# Fitting an antibody Fv to a DUF3144 domain-containing protein

The surface this antibody covers on its target, a DUF3144 domain-containing protein, is mostly helical, with a short stretch of loop. It mixes acidic and basic side chains with small hydrophobic patches.

Target sequence: MSDAEQHKYCTNKFIELANQLKGENIDTTLISGALMTASGIYSTYVAAGNDGALEPSGVEKVVTLYRRTLEHHQKVKRSQLEGASAGEGDGGQWSGTES

Starting Fv: VH: QVQLQQSGADLVRPGASVKLSCTASGFIFTDYLMHWVKQRPEQGLEWIGRINPSSGNTKYAPKFQDKATLTADTSSNTAYLQLSSLTSEDTAVYYCGRDHLDVSWGQGTTLTVSS VL: DIVMTQSQKLMSTSVGDRVSITCKASQIVYDFLAWYQQKPGQSPKPLIYLADERDTGVPDRFTGSGSGTDFTLTINNVQSDDLADYFCLQNFHTPLTFGAGTKLELK

Computed backbone of the complex, before any changes:
Amino acid sequence: MSDAEQHKYCTNKFIELANQLKGENIDTTLISGALMTASGIYSTYVAAGNDGALEPSGVEKVVTLYRRTLEHHQKVKRSQLEGASAGEGDGGQWSGTES
Amino acid sequence: QVQLQQSGADLVRPGASVKLSCTASGFIFTDYLMHWVKQRPEQGLEWIGRINPSSGNTKYAPKFQDKATLTADTSSNTAYLQLSSLTSEDTAVYYCGRDHLDVSWGQGTTLTVSS
Amino acid sequence: DIVMTQSQKLMSTSVGDRVSITCKASQIVYDFLAWYQQKPGQSPKPLIYLADERDTGVPDRFTGSGSGTDFTLTINNVQSDDLADYFCLQNFHTPLTFGAGTKLELK
């Protein structure tokens, strides 16, 4: 399995877990925030180990990766909205998320 | 402006040790990881290791674990690469680099190991 | 270790041409791919970071593209000053790893 395939597999497993938590009646905005927190904890572990911390430039690298990832997803969503079934997700609870 | 000023060229005998320096200016030295790389014409660029100047923590490529020692002096904004038990294989240009979204390099230090 | 492969070692071109230099990572590096220009006796000069962002002072005829594992540096309207070695660097994982370089020369 290529790294790209493994990355997609891992992403899908995290989404499956988030959907499980939603099924346990946990608010989706809490789940979204928890995913961001978990990502930050794990990124710190990968870069600095259990006992280390990221230096300011390392924090900037992680934030930059997340920004570009989120921007890419918005391009995907906009492309889907051009179709008849666009926008039929489980989300849309955040104020000001209409674009 | 980011500057990394490296020490001048050195000619040393096999078996000796050498300590190369890299003095930083134009940025907060302790905010960035500092890398060292070795460049030889037929071997390209090889990563030696990196140091976090604020903590002193280091990581080395396995090939260099017994060859190289990285240190940093935050009072002088200077990173050091010490190479021990020199052989002709250590003849190269050595660069320090500041890790950011890009990597900014010093001008390089030429080390020649000759009997 | 992430192996960075530049499949072409030497490219011959003419002033005014468009050339593309490729770089492939053995593992995903997301966007953490940089391009450097190096001339004999000089340190590497940064051109592109984050796969597609030009460094300060780099002309817009240099463009970077790609993400993940497959990356391209494109030089439009090649100038004589562009004749150099070009190599990629991934700065996602340690060890930092480098392409072997592509030398650009005049026909």

All structures and outcomes here are computed predictions, not laboratory measurements. HC and LC mark the binder's heavy and light chains, each numbered sequentially rather than by an antibody convention. Each trial alters the parent sequence, the best design so far. Swaps made together share their outcome, so explanations are inferences.

## Trial 1

LC His93 grazes target Val46, while LC Pro95 makes no lasting target contact. What follows from swapping His93 to Tyr and Pro95 to Gln?

Prediction: The pair is superior by the score and becomes the parent sequence. Neither new residue touches the target steadily, so contacts do not explain the gain.

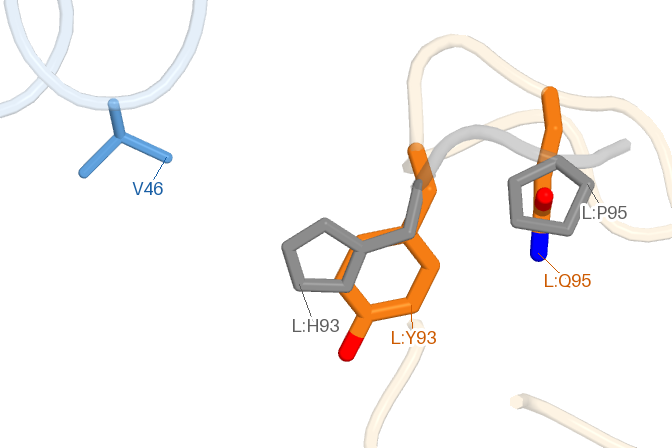
LC His93 to Tyr and Pro95 to Gln near target Val46, with old side chains gray, new ones orange and target residues blue. Throughout, dashed lines are the polar contacts of just the one model drawn; the text counts only contacts that most of the models share.

## Trial 2

LC Tyr30 rests against target His7 and Leu65, and LC Asp52 forms a salt bridge with target Arg68. How do Tyr30 to Trp and Asp52 to Ser fare?

Prediction: Computed binding is about unchanged, and the parent sequence stays. Trp30 keeps both partners, while Ser52 only brushes Arg68. That bridge may be dispensable because LC Asp31 and Glu53 also pair with the arginine.

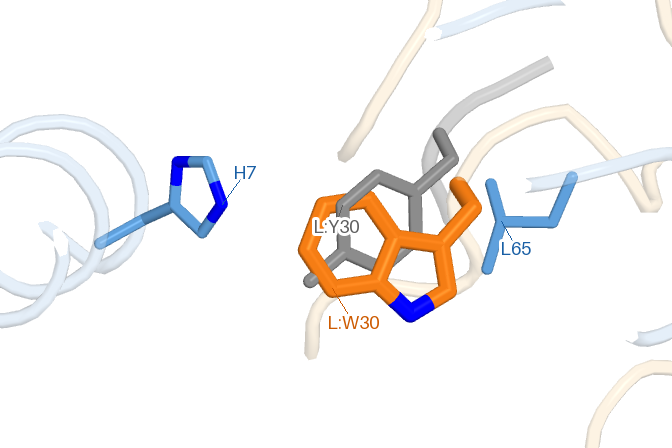
LC Tyr30 to Trp beside target His7 and Leu65.

## Trial 3

HC Tyr32 lies against target Ser57, and HC Asn52 just reaches target Glu55. What happens with Tyr32 to Trp and Asn52 to Gln?

Prediction: The variant is far inferior by the score and is dropped. It cannot be placed reliably on the target, so its contacts are unknown. Both side chains grow, making crowding one possibility.

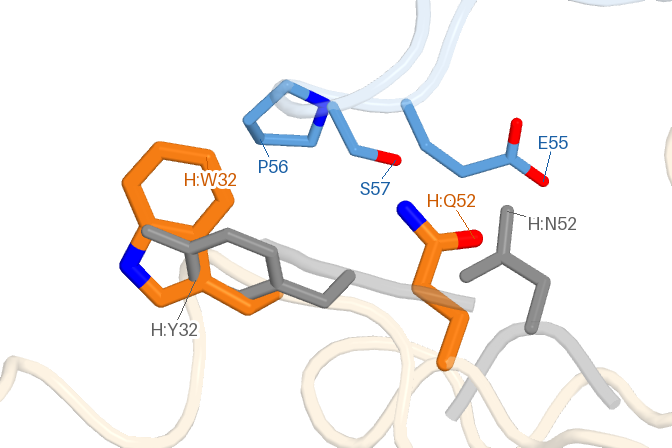
HC Tyr32 to Trp and Asn52 to Gln, with target Glu55, Pro56 and Ser57.

## Trial 4

HC Asp31 touches target Pro56 and hydrogen-bonds to Ser57, backbone to backbone. LC Phe32 covers target Lys61 and Leu65. What do Asp31 to Ser and Phe32 to Asn do?

Prediction: They are predicted to weaken binding greatly and are discarded. No dependable pose emerges. Polar asparagine may be a poor partner for Leu65, though either swap could be responsible.

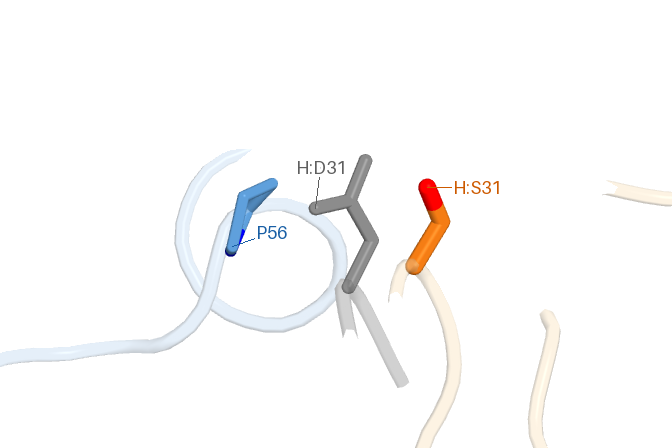
HC Asp31 to Ser near target Pro56, with the variant overlaid on the earlier design's pose.

## Trial 5

HC Tyr32 leans on target Ser57, and LC Thr94 skims target Ala47. How does the design respond to Tyr32 to His and Thr94 to Gln?

Prediction: The pair is predicted to strengthen binding and is carried forward. His32 still meets Ser57. Gln94 nestles against target Ala48 and hydrogen-bonds to Glu55 and the Ala53 backbone, suggesting that its longer, amide-tipped side chain suits this loop. The pose also shifts, bringing LC Phe92 onto target Ala47 and drawing LC Ile28 and Tyr30 off target His7.

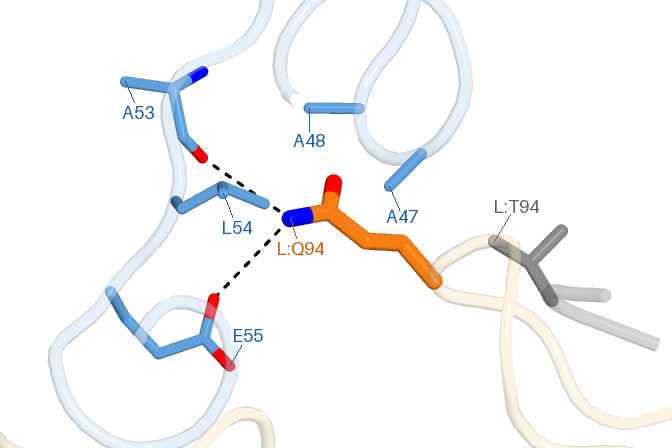
LC Thr94 to Gln, with target Ala47, Ala48, Ala53, Leu54 and Glu55.

## Trial 6

LC Phe32 sits on target Lys61 and Leu65, while LC Asp55 has no stable target partner. What comes of Phe32 to Leu and Asp55 to Glu?

Prediction: Superior by the score, this becomes the parent sequence. Leu32 keeps both contacts, and LC Glu55 gains none. LC Asp31 and Phe92 now also reach target Leu65, although LC Leu50 loses its packing against target Arg68. The smaller hydrophobic side chain may let its neighbors close in.

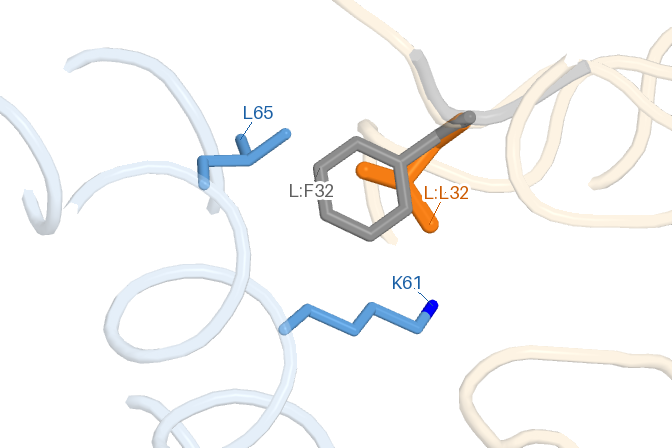
LC Phe32 to Leu beside target Lys61 and Leu65.

## Trial 7

HC Asp99 makes a salt bridge with target Lys61 and a backbone hydrogen bond to Ser57. LC Phe92 spans target Val46, Ala47 and Leu65. What about Asp99 to Glu with Phe92 to Leu?

Prediction: Binding is predicted to weaken sharply, so neither is kept. Glu99 retains the bridge but loses the hydrogen bond and approaches the like charge of target Glu55. Leu92 merely grazes Lys61 and Leu65. Repulsion and lost hydrophobic coverage could both contribute.

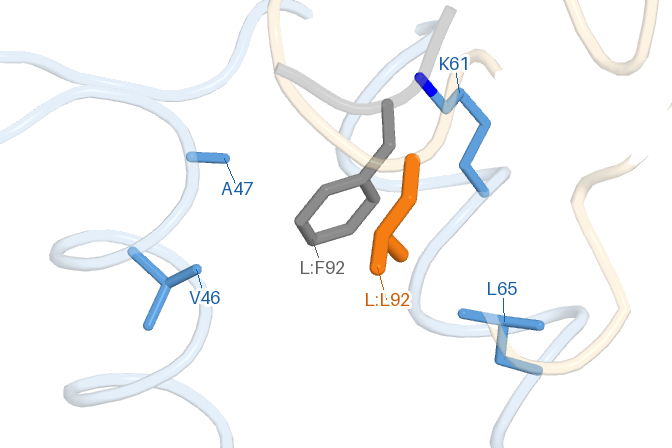
LC Phe92 to Leu, with target Val46, Ala47, Lys61 and Leu65.

## Trial 8

LC Leu32 contacts target Lys61 and Leu65, and LC Tyr93 brushes target Val46 and Ala47. Where do Leu32 to Tyr and Tyr93 to Asp lead?

Prediction: The result is inferior by the score and is set aside. Tyr32 touches Lys61 and hydrogen-bonds to its backbone but leaves Leu65, while Asp93 skims Ala47. LC Phe92 loses Ala47 and Leu65, suggesting that the more polar pair disturbs the hydrophobic cluster.

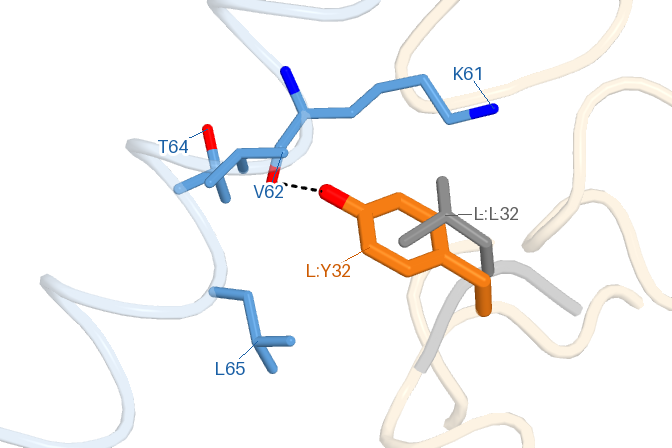
LC Leu32 to Tyr, with target Lys61, Val62, Thr64 and Leu65.

## Trial 9

LC Glu53 forms a salt bridge with target Arg68, and LC Gln94 engages target Ala48, Ala53 and Glu55. What is the effect of Glu53 to Ile and Gln94 to Pro?

Prediction: They are predicted to weaken binding, and the parent sequence stands. Ile53 hardly reaches Arg68, and Pro94, unable to donate hydrogen bonds, makes no lasting contact. Renewed contacts with target Asp3 and His7 apparently fail to compensate.

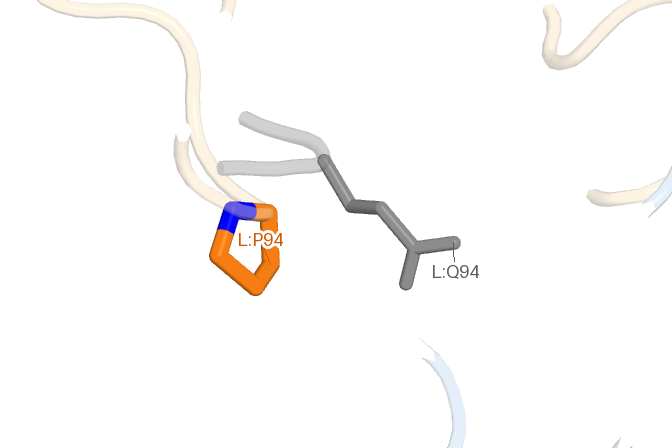
LC Gln94 to Pro, with the old binder overlaid on the new pose and no target residue near enough to draw.

## Trial 10

HC Asp31 meets target Pro56 and Ser57, while LC Tyr93 lightly touches target Val46 and Ala47. How do Asp31 to Leu and Tyr93 to Ala compare?

Prediction: They are far inferior by the score and are dropped. Leu31 preserves the packing and backbone hydrogen bonds, and Ala93 still grazes Ala47. The contacts leave so large a loss unexplained.

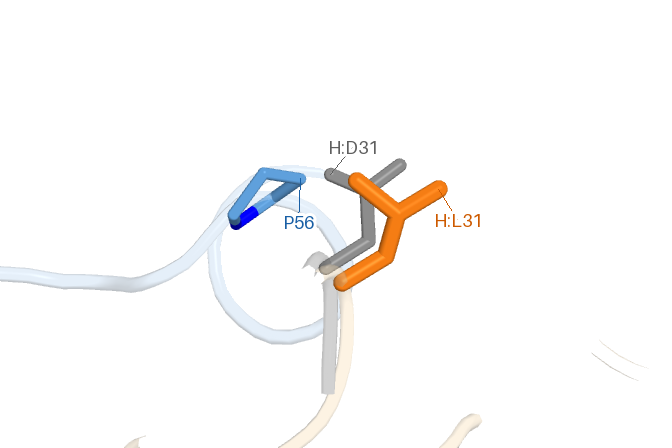
HC Asp31 to Leu beside target Pro56.

## Trial 11

HC Asn52 skims target Glu55, and LC Asn91 hydrogen-bonds through its backbone to target Lys61. What results from Asn52 to Lys and Asn91 to Glu?

Prediction: The pair is predicted to weaken binding greatly and is rejected. Lys52 lies against Glu55 and hydrogen-bonds to the target Ala53 backbone, and Glu91 keeps its backbone bond. However, HC Asp99 and His100 lose their hold on target Ser57, so disturbance of their loop, CDR-H3, may outweigh the additions.

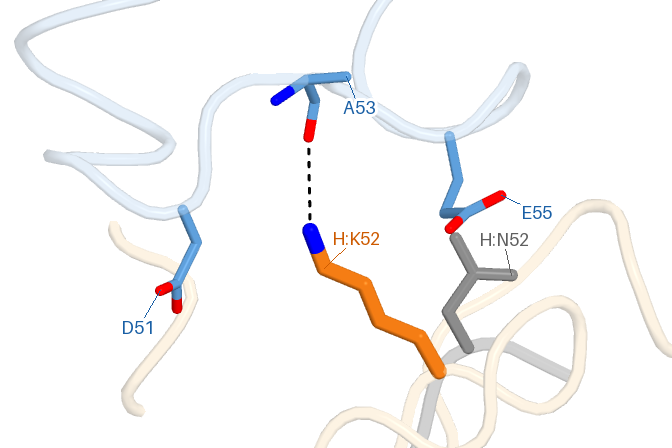
HC Asn52 to Lys, with target Asp51, Ala53 and Glu55.

## Trial 12

HC Asn52 is at the edge of target Glu55. LC Asp31 touches target Leu65 and forms a salt bridge with Arg68. How do Asn52 to Arg and Asp31 to Ser perform?

Prediction: They are about level by the score, leaving the parent sequence in place. Arg52 forms a salt bridge with Glu55 and hydrogen-bonds to the target Ala53 backbone, while Ser31 only brushes Leu65 and Arg68. The bridge gained may offset the bridge lost.

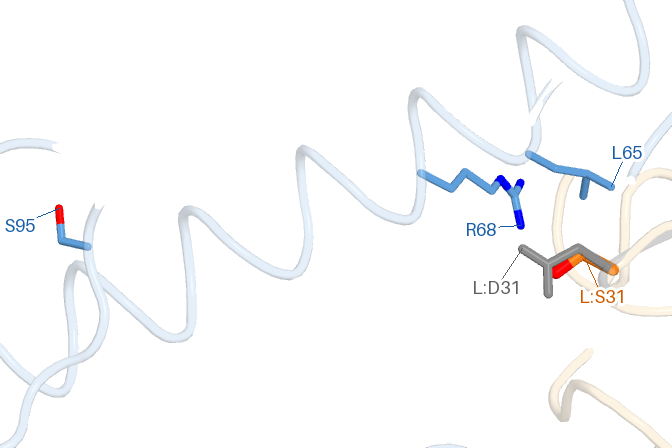
LC Asp31 to Ser, with target Leu65, Arg68 and Ser95.

## Trial 13

The LC Asn91 backbone bonds to target Lys61, and LC Tyr93 grazes target Val46 and Ala47. What follows Asn91 to Gly and Tyr93 to Leu?

Prediction: Far inferior by the score, the variant is discarded. Gly91 keeps the bond and Leu93 settles on Val46. But HC Asp99 and His100 lose target Ser57, Asp99 nears the like-charged target Glu55, and LC Gln94 loses target Ala53. Asn91 may help position the neighboring loops, which would also fit trial 11.

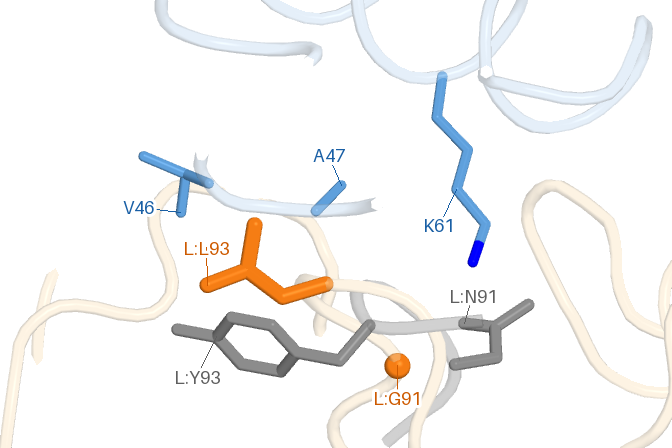
LC Tyr93 to Leu and Asn91 to Gly, with target Val46, Ala47 and Lys61.

## Trial 14

HC His32 rests on target Ser57, and LC Gln94 reaches target Ala48, Ala53 and Glu55. What happens with His32 to Tyr and Gln94 to Asp?

Prediction: Binding is predicted to weaken, so the parent sequence remains. Tyr32 keeps Ser57, but Asp94 only skims target Ala47, and LC Phe92 loses target Val46 and Ala47. Shorter, negatively charged aspartate probably cannot replace glutamine's hydrogen bonds near Glu55, though the restored tyrosine may matter too.

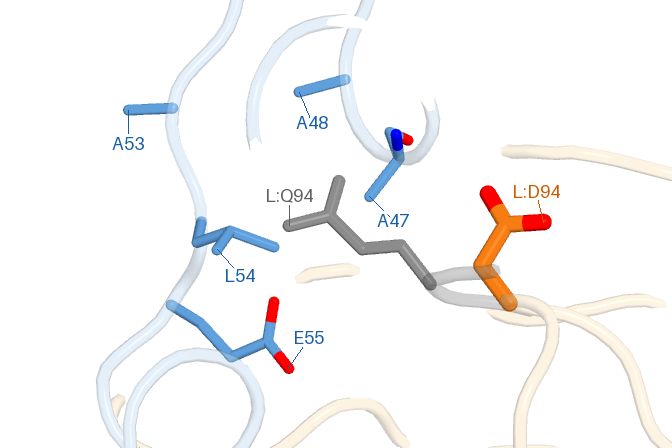
LC Gln94 to Asp, with target Ala47, Ala48, Ala53, Leu54 and Glu55.

## Trial 15

HC Asp31 contacts target Pro56 and Ser57, and HC Leu33 lies against target Glu55. What do Asp31 to Tyr and Leu33 to Arg bring?

Prediction: The pair is inferior by the score and is not kept. Tyr31 retains the old contacts, and Arg33 adds a salt bridge to Glu55 and a hydrogen bond to the target Ala47 backbone. Meanwhile LC Phe92 loses Ala47 and LC Gln94 loses target Ala48, perhaps because arginine competes for their space.

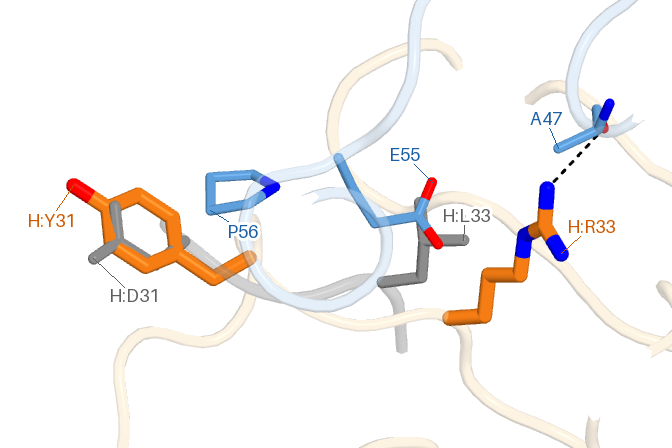
HC Asp31 to Tyr and Leu33 to Arg, with target Ala47, Glu55 and Pro56.

## What this target wants

The best design is that of trial 6: VH: QVQLQQSGADLVRPGASVKLSCTASGFIFTDHLMHWVKQRPEQGLEWIGRINPSSGNTKYAPKFQDKATLTADTSSNTAYLQLSSLTSEDTAVYYCGRDHLDVSWGQGTTLTVSS VL: DIVMTQSQKLMSTSVGDRVSITCKASQIVYDLLAWYQQKPGQSPKPLIYLADERETGVPDRFTGSGSGTDFTLTINNVQSDDLADYFCLQNFYQQLTFGAGTKLELK

It carries HC Tyr32 to His, plus LC Phe32 to Leu, Asp55 to Glu, His93 to Tyr, Thr94 to Gln and Pro95 to Gln. It is far superior to the start by the score, with moderate confidence in its modelled interface.

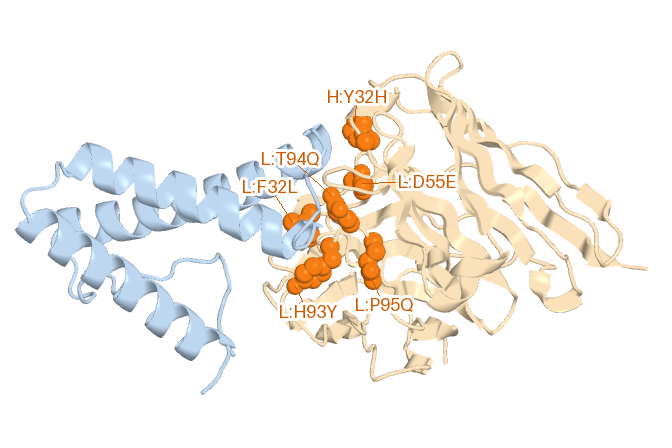
The final complex, with the target pale blue, the binder pale orange and side chains that differ from the start as orange spheres.

The predictions favor a hydrophobic center, with compact LC Leu32 against target Lys61 and Leu65, and aromatic LC Phe92 across target Val46, Ala47 and Leu65. Beside it, they favor a long, neutral hydrogen-bond donor, LC Gln94, for target Ala53 and Glu55. HC Asp31 and His32 cover target Pro56 and Ser57, while HC Asp99, His100 and Leu101 follow the target helix from Ser57 to Thr64. Acids meet the target's bases: HC Asp99 pairs with Lys61, and LC Asp31, Asp52 and Glu53 surround Arg68, apparently with some redundancy.

Although no swap is tested alone, the predictions also favor keeping HC Asp31, LC Asn91 and LC Tyr93, since every variant replacing one fares worse. They disfavor polar side chains at LC position 32, proline or aspartate at LC position 94, and new contacts gained at the expense of the hydrophobic center or the hold on target Ser57.